Editing a nanobody against archaeal translation initiation factor 5A

The target is translation initiation factor 5A from Archaea.

Target sequence: MSKPSDLGSLKIGSYILLPHSDQPSGEPCRIVEYDTSKPGKHGAAKARIVAEGIFDGQKRPHVGPVSMQIHVPMINKKVGQIISMTGDTVQLMDSETFETIDVTLIDDEVQGKLENGQNVEYWVVMDKTKIMRIKT

Starting nanobody, numbered sequentially along the chain: QVQLQESGGGLVQAGGSLRLSCAASGSVSSNSDNTWYRQAPGKQREWVATMFNGGRTYYASSVEGRFTLSRDNAKNTVYLQMNSLKPEDTAVYYCNLFQGAYDYWGQGTQVTVSS

Here is the predicted structure of the unmutated complex.
């Protein structure tokens, strides 16, 4: 799920879907650099951004006119309890729905710190899921 | 009006090197940003590398350390040096130039890396 927006209305910290070969809807990213310039007296302003992938951590530059339509991904922030950890997979039970899900992507800040029984915040963005932080 | 012409593609064995060129002609501005994309058969177009007008460069993780951008301002030409080529680098490579509020595309140059 995403919303259309203008590139010029975004700022550092905004989310954006950027083109990706393995993802038809684009890769969800967070803007970490934002610069604008006007290329002449009568030219439309240009935005240069650098955005970092939420799931892969890769920096992606993007440039376009400030009026360019882009898409802002919906970030679904959820809470789940860790039920088990086997290999690279963490099994969660969602705290609202009580459904179980398997998550393999874990934010670097919590890597190696997860334990059974903990509550964690996890994000669902488009078709991808990632454990972001431990909830206390 | 800007016209882009890619060149330097071809057939090369794995481990080899190629240098792609993107020559710009017409009303080329000093405030332009250059990007290389590639597209393999049956896949969506993939970002490869970008050079902003100030010279800062960014690379996709799949090519970082192997590909290098450079620019010859006197010739209005951007180069993509591709070393240690792999079969998965096989694609049509497209040059993009963004200046003003518009971007411009070349027609592409084929790169084929045999195993």
């Amino acid at each position: 799920m995403s919303k259309p927006s203008d590139l010029g209305s975004l700022k550092i910290g905004s989310y954006i879907l950027l083109p990706h070969s393995d993802q038809p809807s684009g890769e969800p990213c967070r803007i970490v650099e934002y610069d604008t310039s006007k290329p002449g007296k009568h030219g439309a302003a240009k935005a240069r951004i650098v955005a970092e992938g939420i799931f892969d951590g890769q920096k992606r530059p993007h440039v376009g006119p400030v009026s360019m339509q882009i898409h802002v991904p919906m970030i679904n922030k959820k809470v789940g309890q860790i039920i088990s950890m086997t290999g690279d997979t963490v099994q969660l039970m969602d705290s609202e729905t009580f459904e179980t899900i398997d998550v393999t992507l874990i934010d670097d800040e919590v890597q190696g710190k997860l334990e059974n029984g903990q509550n964690v915040e996890y994000w669902v963005v488009m078709d991808k899921t990632k454990i972001m932080r431990i909830k206390t | 009006q800007v016209q882009l012409q890619e060149s330097g593609g071809g057939l090369v064995q794995a481990g080899g090197s190629l240098r792609l060129s993107c020559a710009a002609s017409g009303s080329v501005s000093s405030n332009s940003d250059n990007t290389w994309y590639r597209q393999a058969p049956g896949k969506q177009r993939e970002w490869v590398a970008t050079m902003f007008n100030g010279g800062r460069t960014y690379y996709a993780s799949s090519v970082e350390g192997r590909f290098t951008l450079s620019r010859d301002n006197a010739k209005n030409t951007v180069y993509l040096q591709m070393n240690s080529l792999k079969p998965e680098d096989t694609a049509v490579y497209y040059c993009n130039l963004f200046q003003g509020a518009y971007d411009y595309w070349g027609q592409g140059t084929q790169v084929t890396v045999s195993s």

Every structure and binding outcome described here is a computational prediction, not a measurement.

Variant 1. N31H edits CDR1, where the binder's Asn31 hydrogen-bonds to target Arg48 and, through its backbone, to target Lys46. The variant is expected to be a weaker binder than the starting design. It has no reliable modelled pose, but a bulkier ring may fit poorly where a small polar group meets these basic residues.

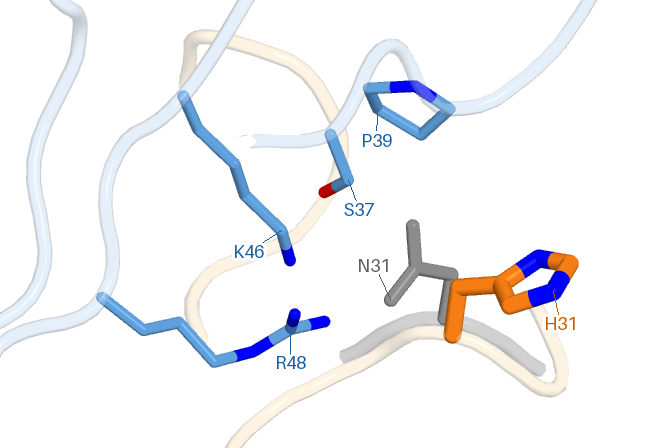
N31H near target Lys46 and Arg48, with the old side chain gray, the new one orange and target residues blue. In every panel, a dashed line is a polar contact in that particular model; only those that persist from model to model count as bonds in the text.

Variant 2. D33K replaces another CDR1 residue, Asp33, which forms salt bridges with target Lys46 and Arg48 and rests against Arg48 and Val63. The edit is predicted to be strongly deleterious. No clear binding arrangement emerges, probably because charge reversal turns attraction into repulsion.

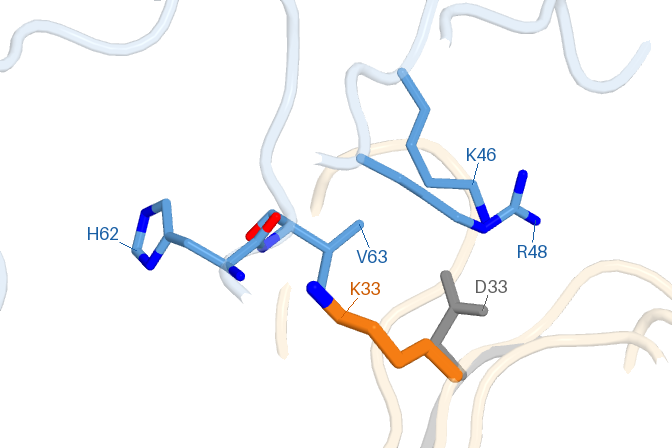
D33K overlaid on the earlier design's pose, near target Lys46, Arg48 and Val63.

Variant 3. D33F puts an aromatic ring in place of the same salt-bridging aspartate. It comes out far behind in the prediction. The pose is again uncertain, suggesting that hydrophobic bulk cannot substitute for a negative charge beside target Lys46 and Arg48.

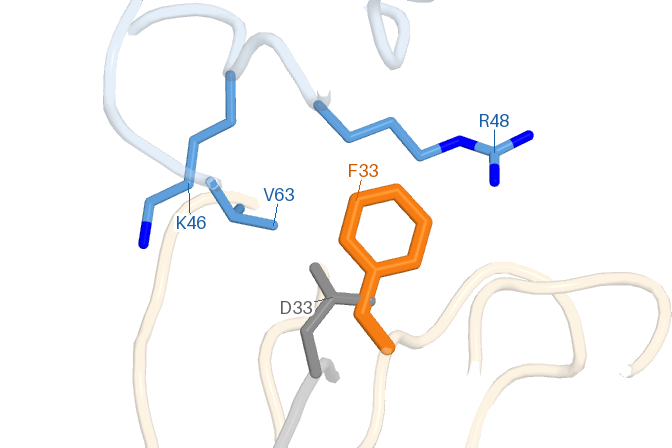
D33F with target Lys46, Arg48 and Val63.

Variant 4. Y58H alters the binder's CDR2, where Tyr58 lies against target Val50 and Pro61. This is predicted to be very harmful. The model cannot place the variant reliably; histidine, smaller and more polar, is probably a poor partner for that nonpolar surface.

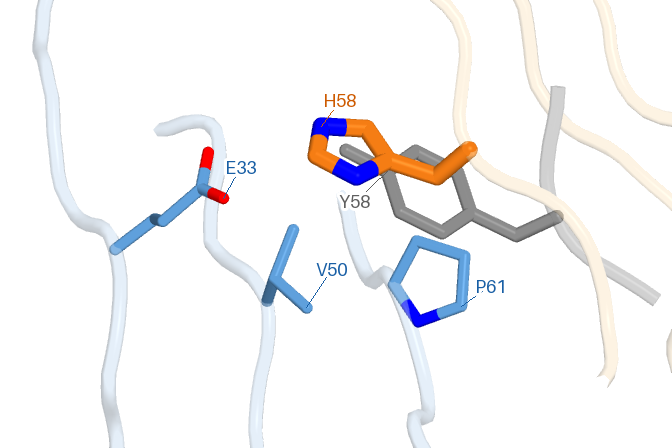
Y58H with target Val50 and Pro61.

Variant 5. S30D, F52L and A101S are made together. The binder's Ser30 in CDR1 has no stable contact, Phe52 in CDR2 presses against target Arg48, Val50 and Pro61, and Ala101 in CDR3 grazes target Ala44 and Pro65. A much weaker binder is expected. No dependable pose results. Loss of the broad phenyl ring is a plausible cause, though this combination cannot single it out.

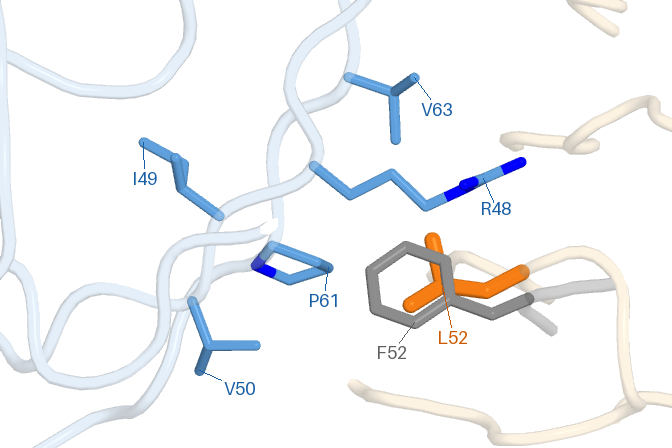
F52L with target Arg48, Val50, Pro61 and Val63.

Variant 6. T50L, Y58F and A101Q change the binder's Thr50, a CDR2 residue touching target Pro61, along with Tyr58 on target Val50 and Pro61 and the lightly engaged Ala101. The set is predicted to be strongly deleterious. The binding arrangement is unresolved. Larger side chains at 50 or 101 might crowd the interface, but the effects cannot be separated.

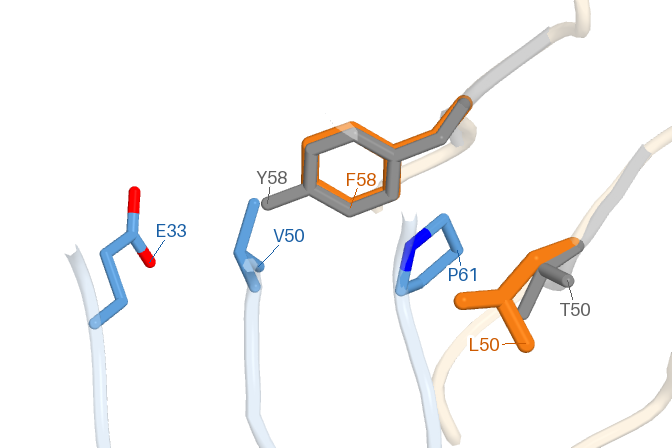
Y58F and T50L overlaid on the earlier design's pose, near target Val50 and Pro61.

Variant 7. D33Y, F52P and N53D all affect binder residues that meet target Arg48: Asp33 by a salt bridge, Phe52 by packing and CDR2's Asn53 by a hydrogen bond. In the prediction, the variant falls far behind. It has no trustworthy pose. Losing Asp33 could suffice, as the earlier single edits suggest, and proline may also distort CDR2.

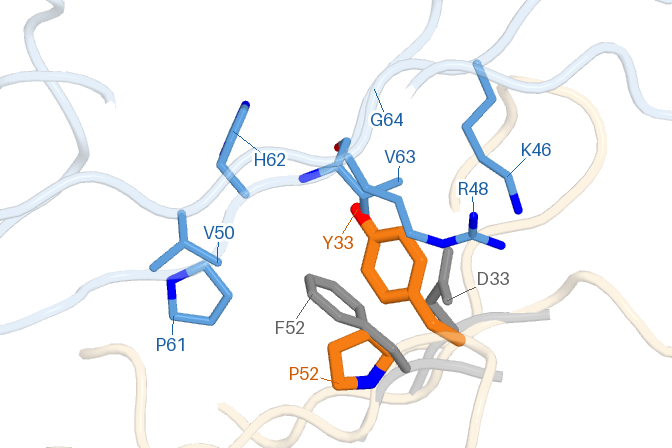
D33Y and F52P overlaid on the earlier design's pose, near target Lys46, Arg48, Val50 and Pro61.

Variant 8. S32E, D33N and N53T replace the binder's Ser32, which brushes target Lys46, and its Arg48 partners Asp33 and Asn53. Together they are predicted to be very harmful. The pose is undetermined. Asparagine keeps aspartate's shape without its charge, so the charge may need to sit precisely at 33, although the other edits could contribute.

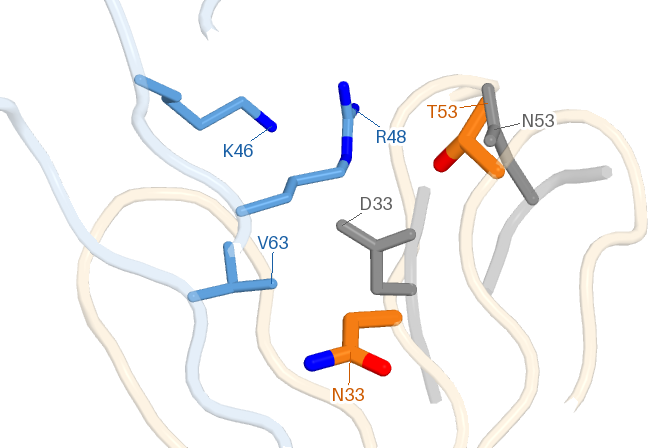
D33N and N53T with target Lys46, Arg48 and Val63.

Variant 9. R56L removes the salt bridge between the binder's Arg56, in CDR2, and target Glu33. This variant is expected to be a much weaker binder. With no reliable pose, the cause is open, but a purely nonpolar side chain may be unwelcome beside the target's carboxylate.

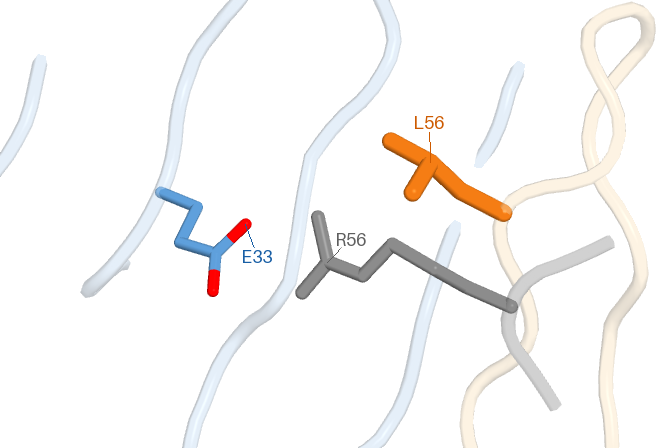
R56L with target Glu33.

Variant 10. N53G removes the CDR2 side chain that hydrogen-bonds to target Arg48. The edit is predicted to be beneficial, and the variant becomes the current lead. Gly53 only grazes Arg48, while the binder's Asn31 gains a backbone hydrogen bond to it. The loops may settle differently around that arginine, making the original bond dispensable.

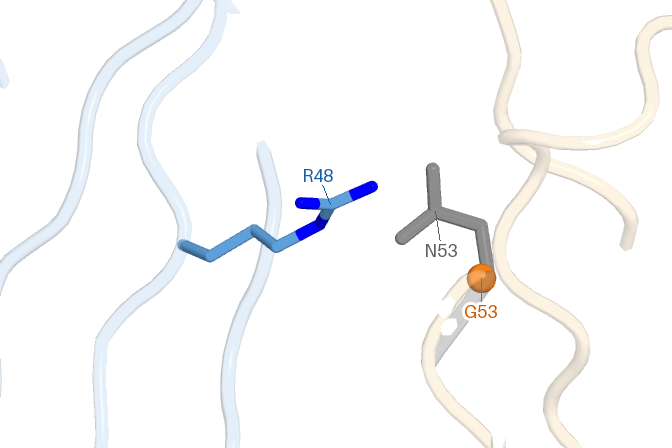
N53G with target Arg48.

Variant 11. S30D, N31D and Q99R are added to the current lead. The binder's Ser30 has no lasting contact, Asn31 hydrogen-bonds to target Lys46 and Arg48, and Gln99 in CDR3 brushes Lys46. The variant comes out ahead in the prediction, and all three edits are carried forward. Asp31 keeps the backbone bonds and forms salt bridges with both basic residues, while Asp30 and Arg99 make no persistent contact. The binder's Phe52 also reaches target Val63, and its framework Ser61 loses a hydrogen bond to target Gln58. Better charge pairing is a likely explanation, but no variant isolates N31D.

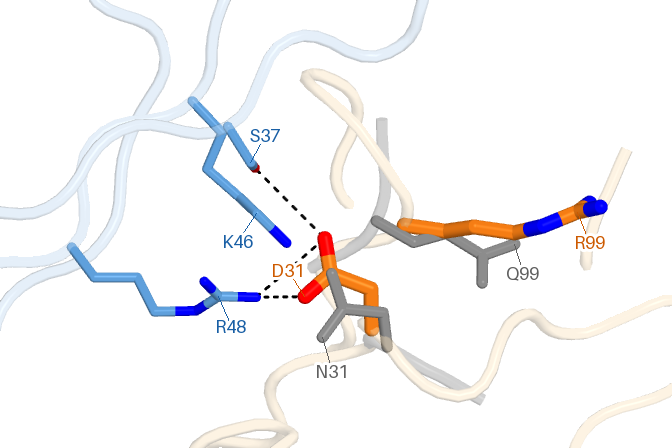
N31D and Q99R with target Lys46 and Arg48.

Variant 12. F98V shrinks the binder's Phe98, a CDR3 residue spread across target Lys46, Val63, Gly64 and Pro65. It is predicted to be strongly deleterious relative to the current lead. Valine reaches only Val63. The binder's Asp31 also loses its backbone bond to target Arg48, and Phe52 loses target Val50 and Val63. The large ring therefore seems to steady the other loops as well as cover its own patch.

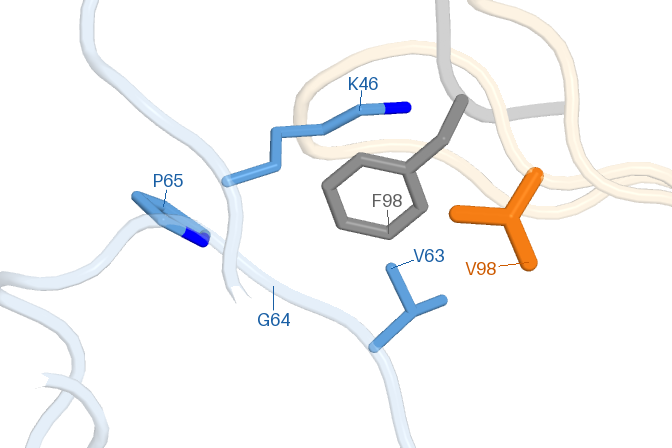
F98V with target Lys46, Val63, Gly64 and Pro65.

Variant 13. F52L alone replaces the binder ring that now touches target Arg48, Val50, Pro61 and Val63. A weaker binder is expected. Leucine retains only Pro61, and added framework contacts, from Gln44 to target Pro24 and Glu46 to target Ser21, do not compensate. Hydrophobicity is apparently insufficient without the reach of a flat ring.

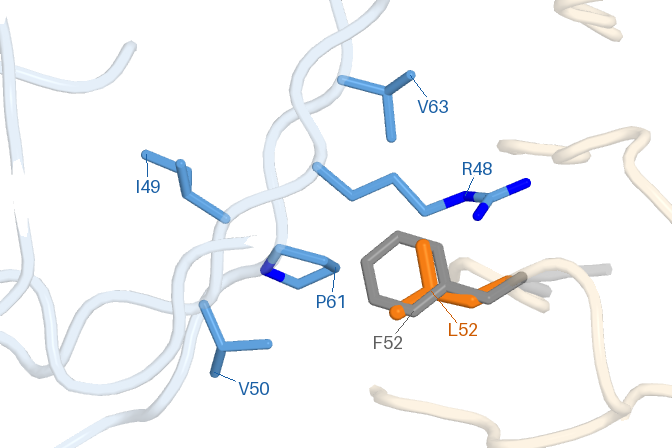
F52L with target Arg48, Val50, Pro61 and Val63.

Variant 14. T50W enlarges the binder's small Thr50, which sits against target Pro61. The prediction puts it far behind the current lead. No convincing pose is found; the indole probably lacks room beside a proline already flanked by binder aromatics.

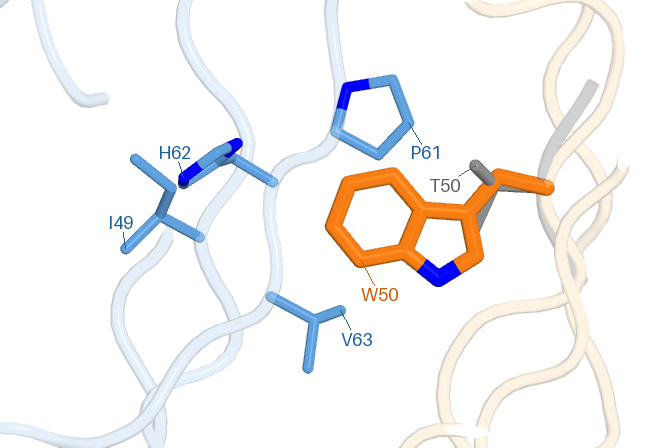
T50W overlaid on the earlier design's pose, near target Pro61 and Val63.

Variant 15. F52L, R99Q and A101S change the binder's Phe52 on the target's Val50 and Pro61 patch, Arg99 with no stable contact, and Ala101, now resting on target Ala44. The combination is predicted to be very harmful. Its pose is uncertain. Since F52L alone costs less, one or both CDR3 edits probably add to the loss.

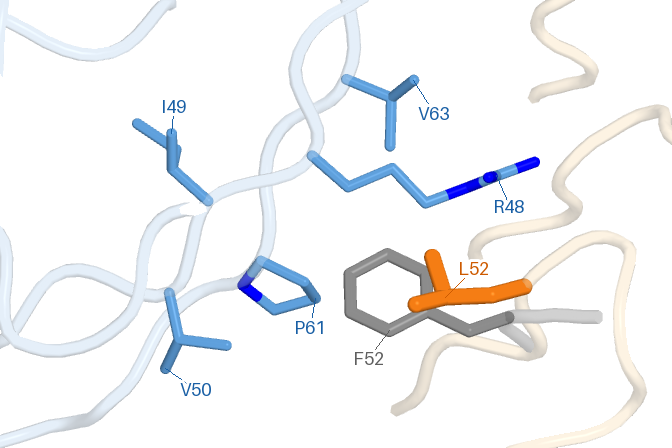
F52L with target Arg48, Val50, Pro61 and Val63.

Variant 16. R56H replaces the binder arginine paired with target Glu33. The edit is predicted to be neutral and is not carried forward. His56 makes no lasting contact, while the binder's Glu46 gains contact with target Ser21. The salt bridge thus appears dispensable here. Leucine's much poorer showing may reflect its nonpolar character, or the earlier design in which it was tried.

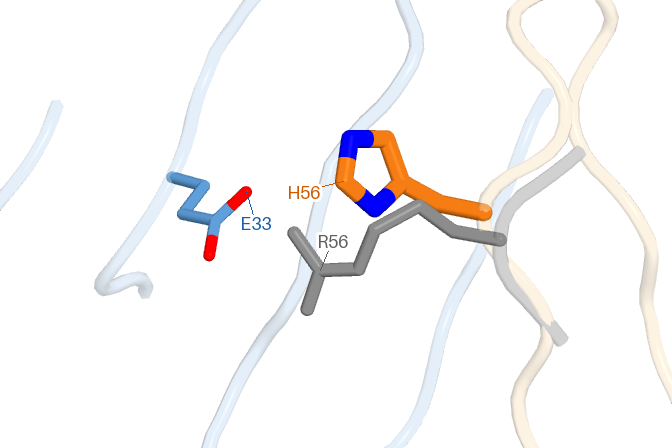
R56H with target Glu33.

Variant 17. Y58F removes the hydroxyl from the binder ring lying on target Val50 and Pro61. This is predicted to be helpful, making the variant the current lead. Phe58 keeps the same partners, and the binder's Glu46 touches target Ser21. Together with Y58H, this suggests that the patch prefers a nonpolar ring. It also points to T50L or A101Q as the likelier problem in variant 6.

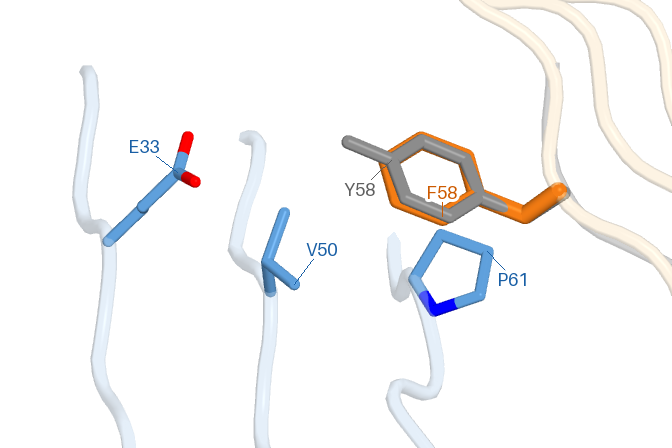
Y58F with target Val50 and Pro61.

Variant 18. G53D adds a carboxylate where the binder's Gly53 grazes target Arg48. The edit is predicted to be harmless but no improvement, so glycine stays. Asp53 also only brushes Arg48. The binder's Asp31 gains a salt bridge to target Lys46 but loses its backbone bond to Arg48, and Asp33 no longer packs against Arg48. These changes may roughly cancel.

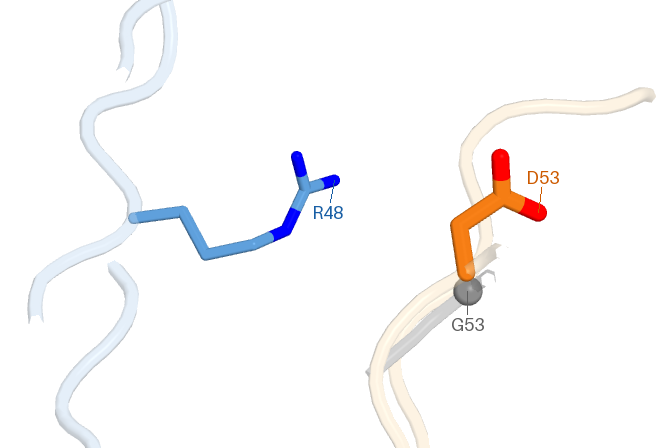
G53D with target Arg48.

The best design overall is variant 17, carrying S30D, N31D, N53G, Y58F and Q99R. It is expected to be a much stronger binder than the starting design, with moderate confidence in its modelled interface.

Final sequence: QVQLQESGGGLVQAGGSLRLSCAASGSVSDDSDNTWYRQAPGKQREWVATMFGGGRTFYASSVEGRFTLSRDNAKNTVYLQMNSLKPEDTAVYYCNLFRGAYDYWGQGTQVTVSS

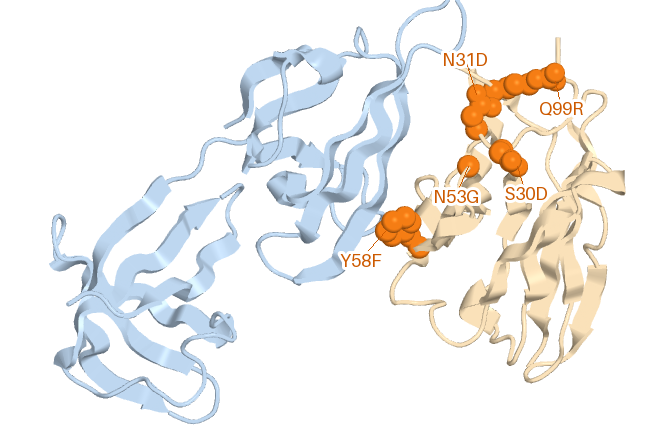
The final complex, with the target pale blue, the binder pale orange and side chains that differ from the start as orange spheres.

The predictions favor a binder that meets the target's basic Lys46 and Arg48 with a small acidic side chain at position 33. Aspartate also suits binder position 31, although its support comes from a combined edit, and the final model shows its backbone hydrogen bonds without its salt bridges. A further acid at 53 adds nothing over glycine.

On the neighboring nonpolar surface, the predictions favor phenylalanine at binder positions 52 and 58 over target Val50 and Pro61, and at 98 over target Val63 and Gly64, with a small residue at 50 beside target Pro61. Position 56, facing target Glu33, accepts polar arginine or histidine. The models disfavor replacing the binder's Asp33, histidine at 31 or 58, smaller aliphatic residues at 52 or 98, tryptophan at 50 and leucine at 56.